A tryptophan sits in a loop of the YhcG N-terminal domain-containing protein from unclassified Deltaproteobacteria, offering a binder both a broad ring to rest against and a hydrogen bond donor. Our starting point against this target is a helical minibinder of 64 residues.

Target sequence: MSDLATSPDYRAFLAELKARVRHAQLRAALSVNQEMILLYWSIGQDIRAQQAALGWGSKVIPLLAQYLRVAFPDMRGFSERNLRFMRQFAEVWPDPAIVKQLVSQLRLWG

Starting binder: NKIEKKAKYILKILKKKSKEDPTYEIEYYLLKSVYRIYIKNKKSKISEKQLKKALKMILKFLKN

This is the structural model for those sequences.
């Protein structure tokens, strides 16, 4: 009869706590996706800046893909295709305020 | 509304591709964010322009 687990008050408390934990987990997952979008954009900006400043031309992206895959062998996304996408992403939206607005929409649906 | 239908179609393609290649998730979330802003502000020329830019960029990379 000292079984707290069958108490209606305890079950309501537990249900509310579980909902709060699940909501926090969903927000954290959205935060990770927001960080990846911002990372893609920042890499794209860096590629644009190096090509403009140093005239590195067409070899920047193939070489960067090679080095990043060696440095981070457990990560996917450092293909030439994705690096070209990152550069285009930064070219389309060079203003960081716009990019911050875009990622904020992901938070609203956590 | 042609641009709205196109965006929903491309979102479906990106979601399907992301099951095979997780790097497509970033393209999916980017387009989803721009689409949500457009839907909330359908009368805004700015939000429509951003959706058009996103679609043009993403379609270029879906063929590669």
């Amino acid at each position: 009869m000292s079984d707290l687990a069958t108490s209606p008050d305890y079950r309501a408390f537990l249900a509310e706590l579980k909902a709060r934990v699940r909501h926090a987990q969903l927000r954290a997952a959205l935060s990770v996706n927001q960080e990846m979008i911002l990372l893609y954009w920042s890499i794209g900006q860096d590629i644009r800046a190096q090509q403009a400043a140093l005239g590195w031309g067409s070899k920047v992206i193939p070489l960067l893909a090679q080095y990043l895959r060696v440095a981070f062998p457990d990560m996917r996304g450092f293909s030439e295709r994705n690096l070209r996408f990152m550069r285009q992403f930064a070219e389309v939206w060079p203003d960081p305020a716009i990019v911050k607005q875009l990622v904020s929409q992901l938070r609203l649906w956590g | 509304n042609k641009i709205e239908k196109k965006a929903k179609y491309i979102l479906k393609i990106l979601k399907k591709k992301s099951k095979e290649d997780p790097t497509y998730e970033i393209e999916y979330y980017l387009l989803k964010s721009v689409y949500r802003i457009y839907i909330k502000n359908k009368k805004s020329k700015i939000s429509e322009k951003q959706l058009k830019k996103a679609l043009k960029m993403i379609l270029k990379f879906l063929k590669n």

The binder's second helix runs from target R76 and R81 past F85, F89 and the tryptophan, W93, to L102 and Q105. Its third helix lies over the stretch from R81 to W93. All structures and changes in binding described here are computed, and none has been checked by experiment.

## Trial 1: Two lysines

What do K40R/K53E do to the starting binder? The design scores about the same, so neither is kept. Binder R40 retains the hydrogen bond to target Q105 and reaches target W109, while binder E53 still rests on target V92. Hydrogen bonds from binder R36 and Q50 disappear, perhaps offsetting the added contact.

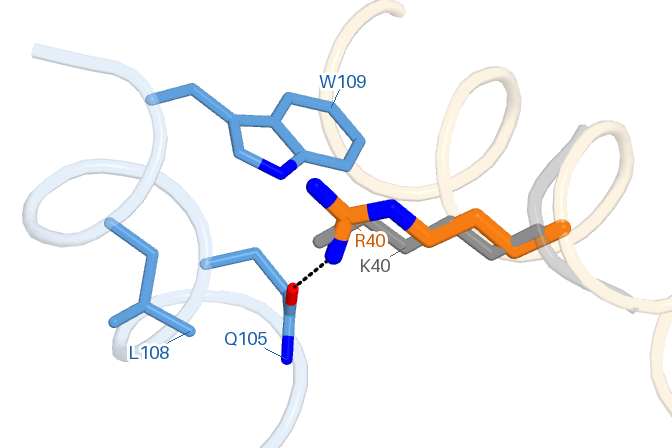
K40R near target Q105, L108 and W109, with the old side chain gray, the new one orange and target residues blue. Dashes in these pictures mark polar contacts in a single prediction; only those that persist from model to model count as bonds in the text.

## Trial 2: Positions 37, 50 and 60

How does I37L/Q50I/K60D fare? It brings a large predicted loss. Binder L37 touches target Q105 but loses isoleucine's contacts with Q101 and L102. Binder I50 cannot hydrogen bond to target W93, and binder D60 makes no steady contact. Thinner packing may contribute, but the three effects cannot be separated.

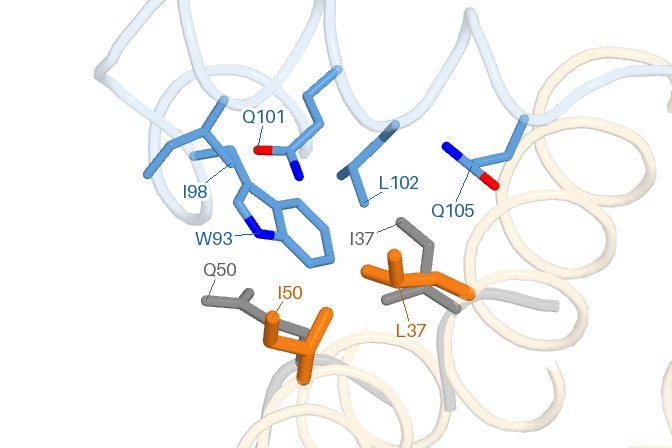
I37L/Q50I beside target W93, Q101, L102 and Q105.

## Trial 3: Along the second helix

And T23D/L30V/I37Y? This combination scores above the start and becomes the best design so far, with all three carried forward. Where threonine leaned on target R76, binder D23 hydrogen bonds to target S79 and N82 and makes a backbone hydrogen bond with R81. Binder V30 and Y37 keep their predecessors' partners, and binder E25 gains a salt bridge to target R76. Aspartate, a good hydrogen bond acceptor, plausibly suits this polar patch, though it is not tested alone.

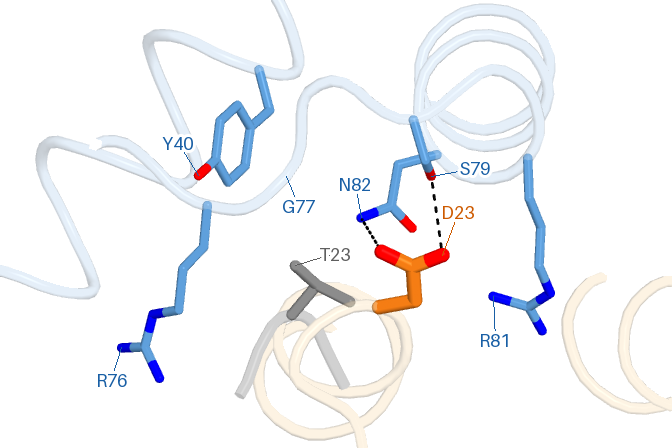
T23D among target R76, S79, R81 and N82.

## Trial 4: A proline in a helix

What follows from Y29F/R36P/K53Q? A predicted loss. Without its hydroxyl, binder F29 gives up the hydrogen bond to target N33. Binder P36 loses arginine's hold on target Q105, and proline may also strain the helix. Binder Q53 stays against target V92.

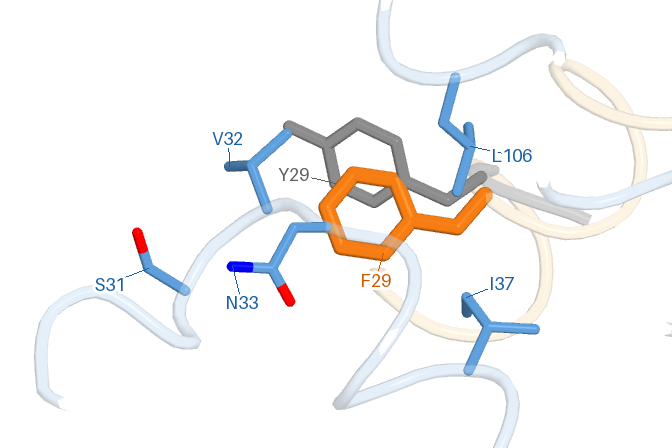
Y29F next to target N33, I37 and L106.

## Trial 5: Aspartate and leucine

Does Y24D/I26L change the prediction? Hardly, and the pair is set aside. Binder D24 replaces packing on target R81 with a salt bridge, and binder L26 adds target M86 to its neighbors. However, binder D23 loses hydrogen bonds to target R81 and N82, so the gains and losses may cancel.

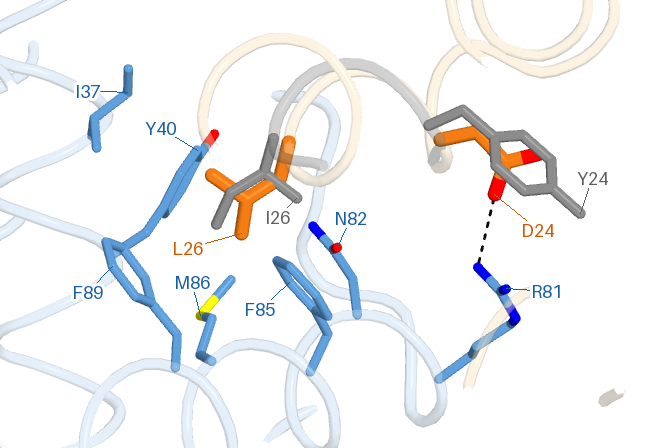
Y24D/I26L with target Y40, R81, N82, F85 and M86.

## Trial 6: Positions 27, 33 and 54

Where does E27K/S33T/A54G land? It scores below the best design so far. Binder K27 trades the salt bridge with target R81 for a hydrogen bond to N82, putting a positive charge near that arginine. Binder G54 scarcely reaches target W93, and glycine tends to loosen helices. These changes may outweigh the contact binder T33 adds with target L102.

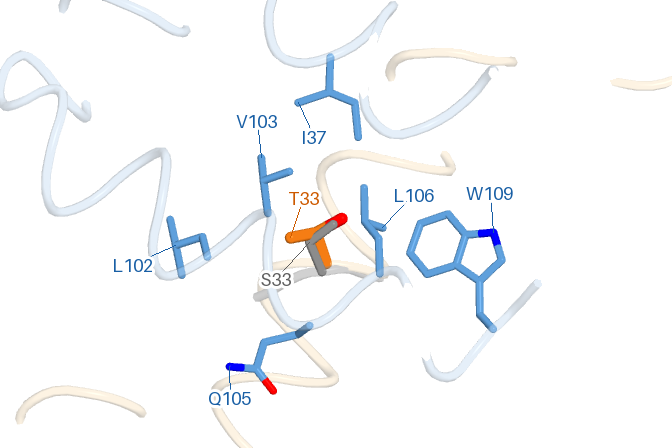
S33T facing target L102, V103 and L106.

## Trial 7: A ring at position 34

What about E25D/V34F/L62Q? The score holds roughly level, and none is retained. Binder F34 adds target F89 to valine's contacts with W93 and L102. Binder D25 preserves the salt bridge to target R76, and position 62 remains peripheral. The ring apparently fits, although binder D23 and R36 each lose a hydrogen bond.

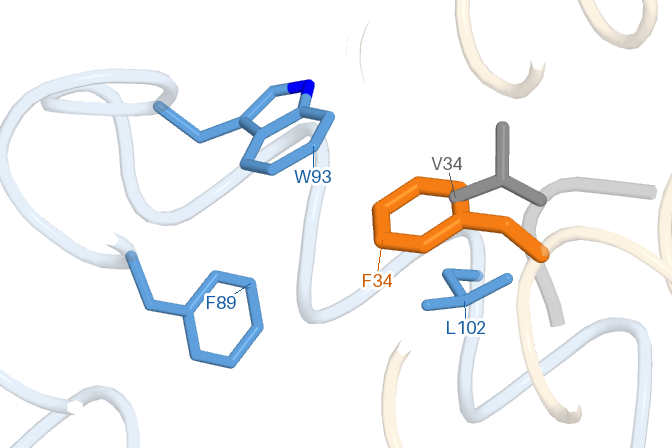
V34F against target F89, W93 and L102.

## Trial 8: An amide and a hydroxyl

How does the design respond to S33N/F61Y? With a predicted loss. Binder N33, like serine, touches only target L106, while binder Y61 adds target Q88 to its contacts with R84 and F85. Binder R36 lets go of target Q105, which may matter, but the substituted residues' own contacts do not explain the drop.

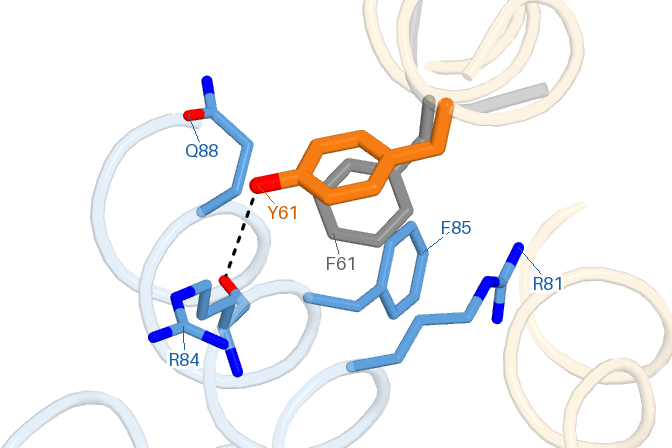
F61Y alongside target R84, F85 and Q88.

## Trial 9: Two valines and an arginine

What happens with E25V/I26R/A54V? The design scores far below the best design so far, and its position on the target is too uncertain to read contacts from. Binder V25 cannot keep the salt bridge to target R76. Binder R26 puts a charge where isoleucine nestled against target Y40 and F85, and binder V54 could crowd target W93. Any of these might be responsible.

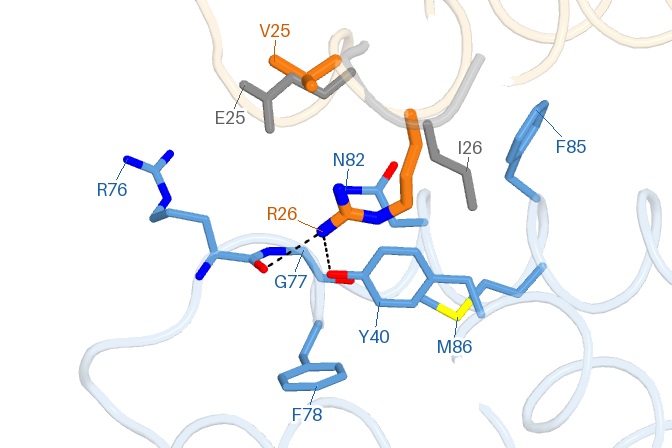
E25V/I26R with target Y40, R76, N82 and F85.

## Trial 10: Removing two charges

Does E27A/K40L matter? The prediction barely moves, so the pair is dropped. Binder A27 loses the salt bridge to target R81 but still touches F85, and binder L40 settles against target Q105. The salt bridge looks dispensable here, possibly because binder Y24 now hydrogen bonds to that arginine.

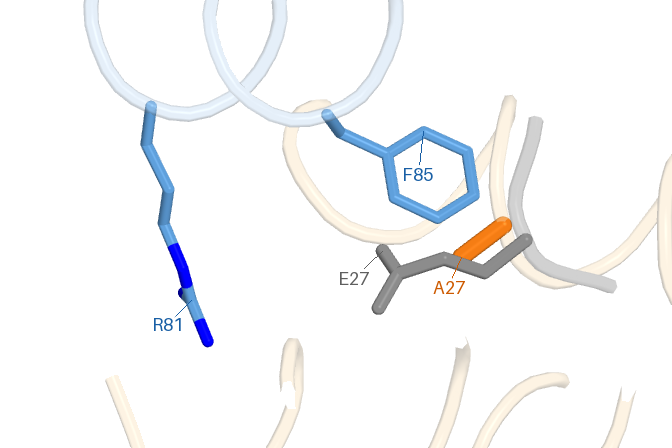
E27A beside target R81 and F85.

## Trial 11: Methionine and the chain's end

What comes of S33M/N64Q? A predicted gain, and both substitutions enter the new best design so far. Serine at binder position 33 touched only target L106, whereas methionine contacts target I37, F89, L102, V103 and L106. Its long, flexible, nonpolar side chain seems to fill this hydrophobic pocket. Binder position 64 has no steady target contact before or after, making methionine the likelier cause.

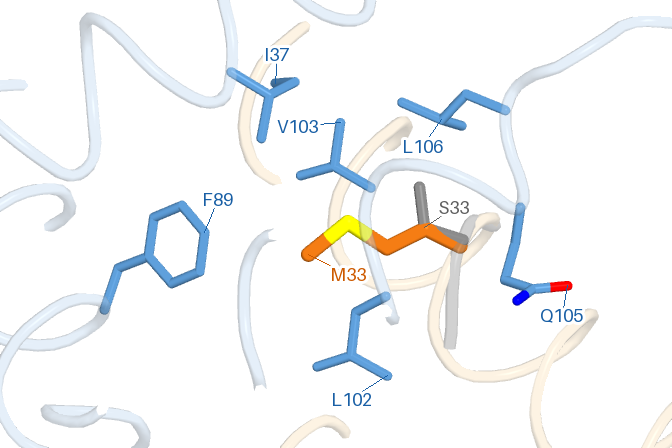
S33M among target I37, F89, L102, V103 and L106.

## Trial 12: Around the tryptophan

Does K6E/Q50I/K53E shift the balance? It scores much the same and is not adopted. Binder I50 exchanges a hydrogen bond to target W93 for packing on W93 and L102, while binder E53 picks up a hydrogen bond to W93, perhaps compensating. Binder position 6 stays out of the interface.

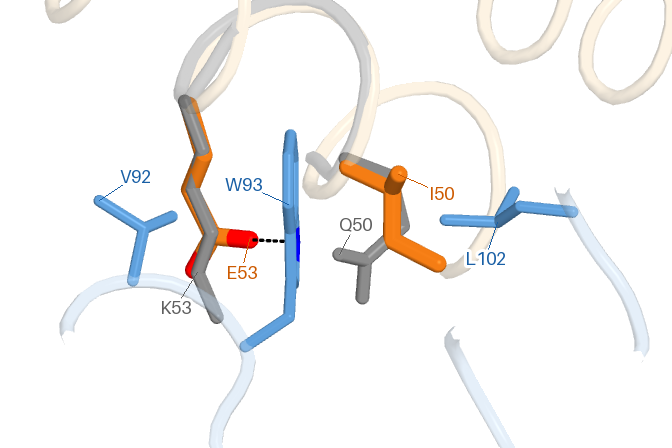
Q50I/K53E around target V92, W93 and L102.

## Trial 13: Positions 22, 37 and 57

How does P22S/Y37D/M57L compare? It is about even, leaving the best design so far in place. Binder S22 still touches target R76. Binder D37 hydrogen bonds to target Q101 and stays against L102 and Q105, suggesting that a ring is not required there. Binder L57 keeps target F85 and Q88 but loses F89 and W93, with no evident net cost.

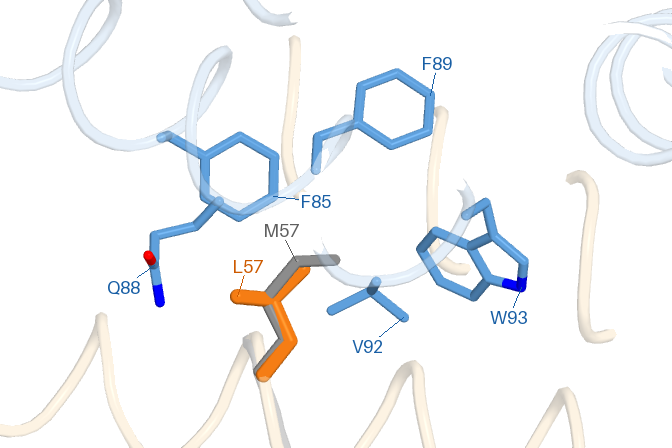
M57L near target F85, Q88, F89 and W93.

## Trial 14: Positions 26 and 60

What is the effect of I26L/K60D? There is no clear predicted change, and neither is kept. Binder L26 holds target Y40 and F85, trading N82 and M86 for I37. Binder D60 loses only a glancing contact with target Q88. With K60D and Q50I both tolerated in later combinations, I37L becomes the main suspect for trial 2, though the surrounding sequence differs.

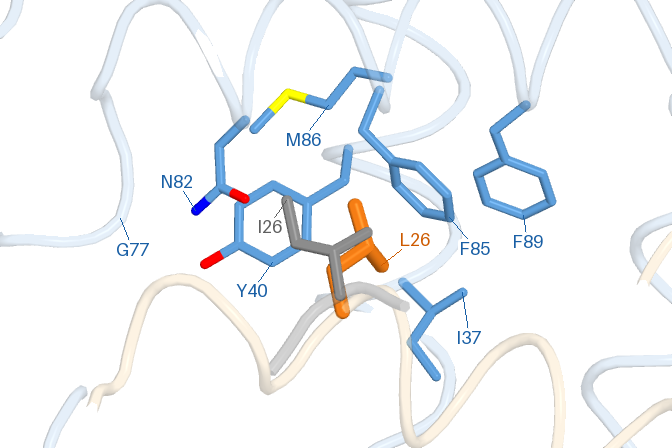
I26L with target I37, Y40, N82, F85 and M86.

## Trial 15: A tyrosine on the third helix

And I26L/K53R/M57Y? The result is a predicted loss. Binder Y57 hydrogen bonds to the target backbone at F85 and F89 but loses W93, and binder R53 bonds to the backbone of target V92. Binder L26 touches only target Y40 and F85. Since I26L was tolerated twice and L57 also lost target W93, tyrosine's bulk or its buried hydroxyl is a possible cause.

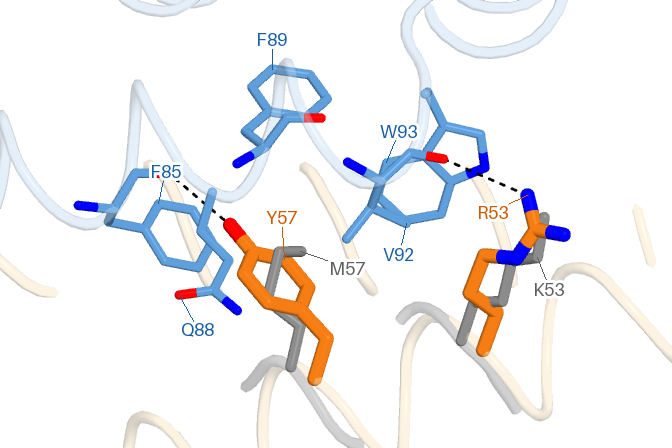
K53R/M57Y beside target F85, Q88, F89, V92 and W93.

## Trial 16: Rearranging the rings

How does Y29T/M33F/I58Y turn out? It scores below the best design so far. Binder F33 keeps target I37 and L106 and adds N33, but loses F89, L102 and V103, suggesting that a rigid ring cannot follow methionine into the pocket. Binder T29 also loses target L106, while binder Y58 stays on target F85.

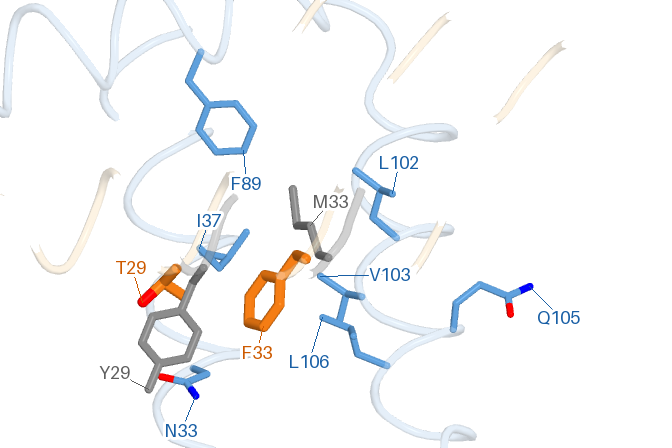
Y29T/M33F facing target N33, I37, F89, L102 and L106.

## What the predictions favor

The best design overall comes from trial 11 and carries T23D/L30V/S33M/I37Y/N64Q. It scores far above the start, with a confidently predicted interface.

Final binder: NKIEKKAKYILKILKKKSKEDPDYEIEYYVLKMVYRYYIKNKKSKISEKQLKKALKMILKFLKQ

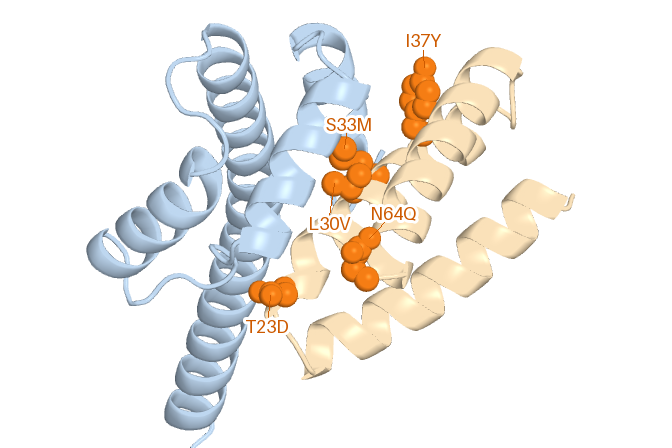
The final complex, with the target pale blue, the binder pale orange and side chains that differ from the start as orange spheres.

The predictions favor a nonpolar core with polar contacts at its edges. Binder position 33 does best with a flexible hydrophobic side chain, methionine, reaching toward target F89, L102 and V103. Around it, the favored residues are isoleucine or leucine at 26, valine at 30, alanine at 54, methionine or leucine at 57 and phenylalanine at 61, together covering target Y40, F85, F89 and W93. At the edges, the best design uses binder D23 to hydrogen bond with target S79 and N82, binder Y29 to cover target L106, and binder R36 and Y37 to meet target Q105. Binder positions 40 and 53 appear more permissive.

The choices to avoid are less certain, since each came with other substitutions. Predicted losses accompany arginine at binder position 26, lysine at 27, threonine, asparagine or phenylalanine at 33, proline at 36, leucine at 37, glycine or valine at 54, and tyrosine at 57 or 61.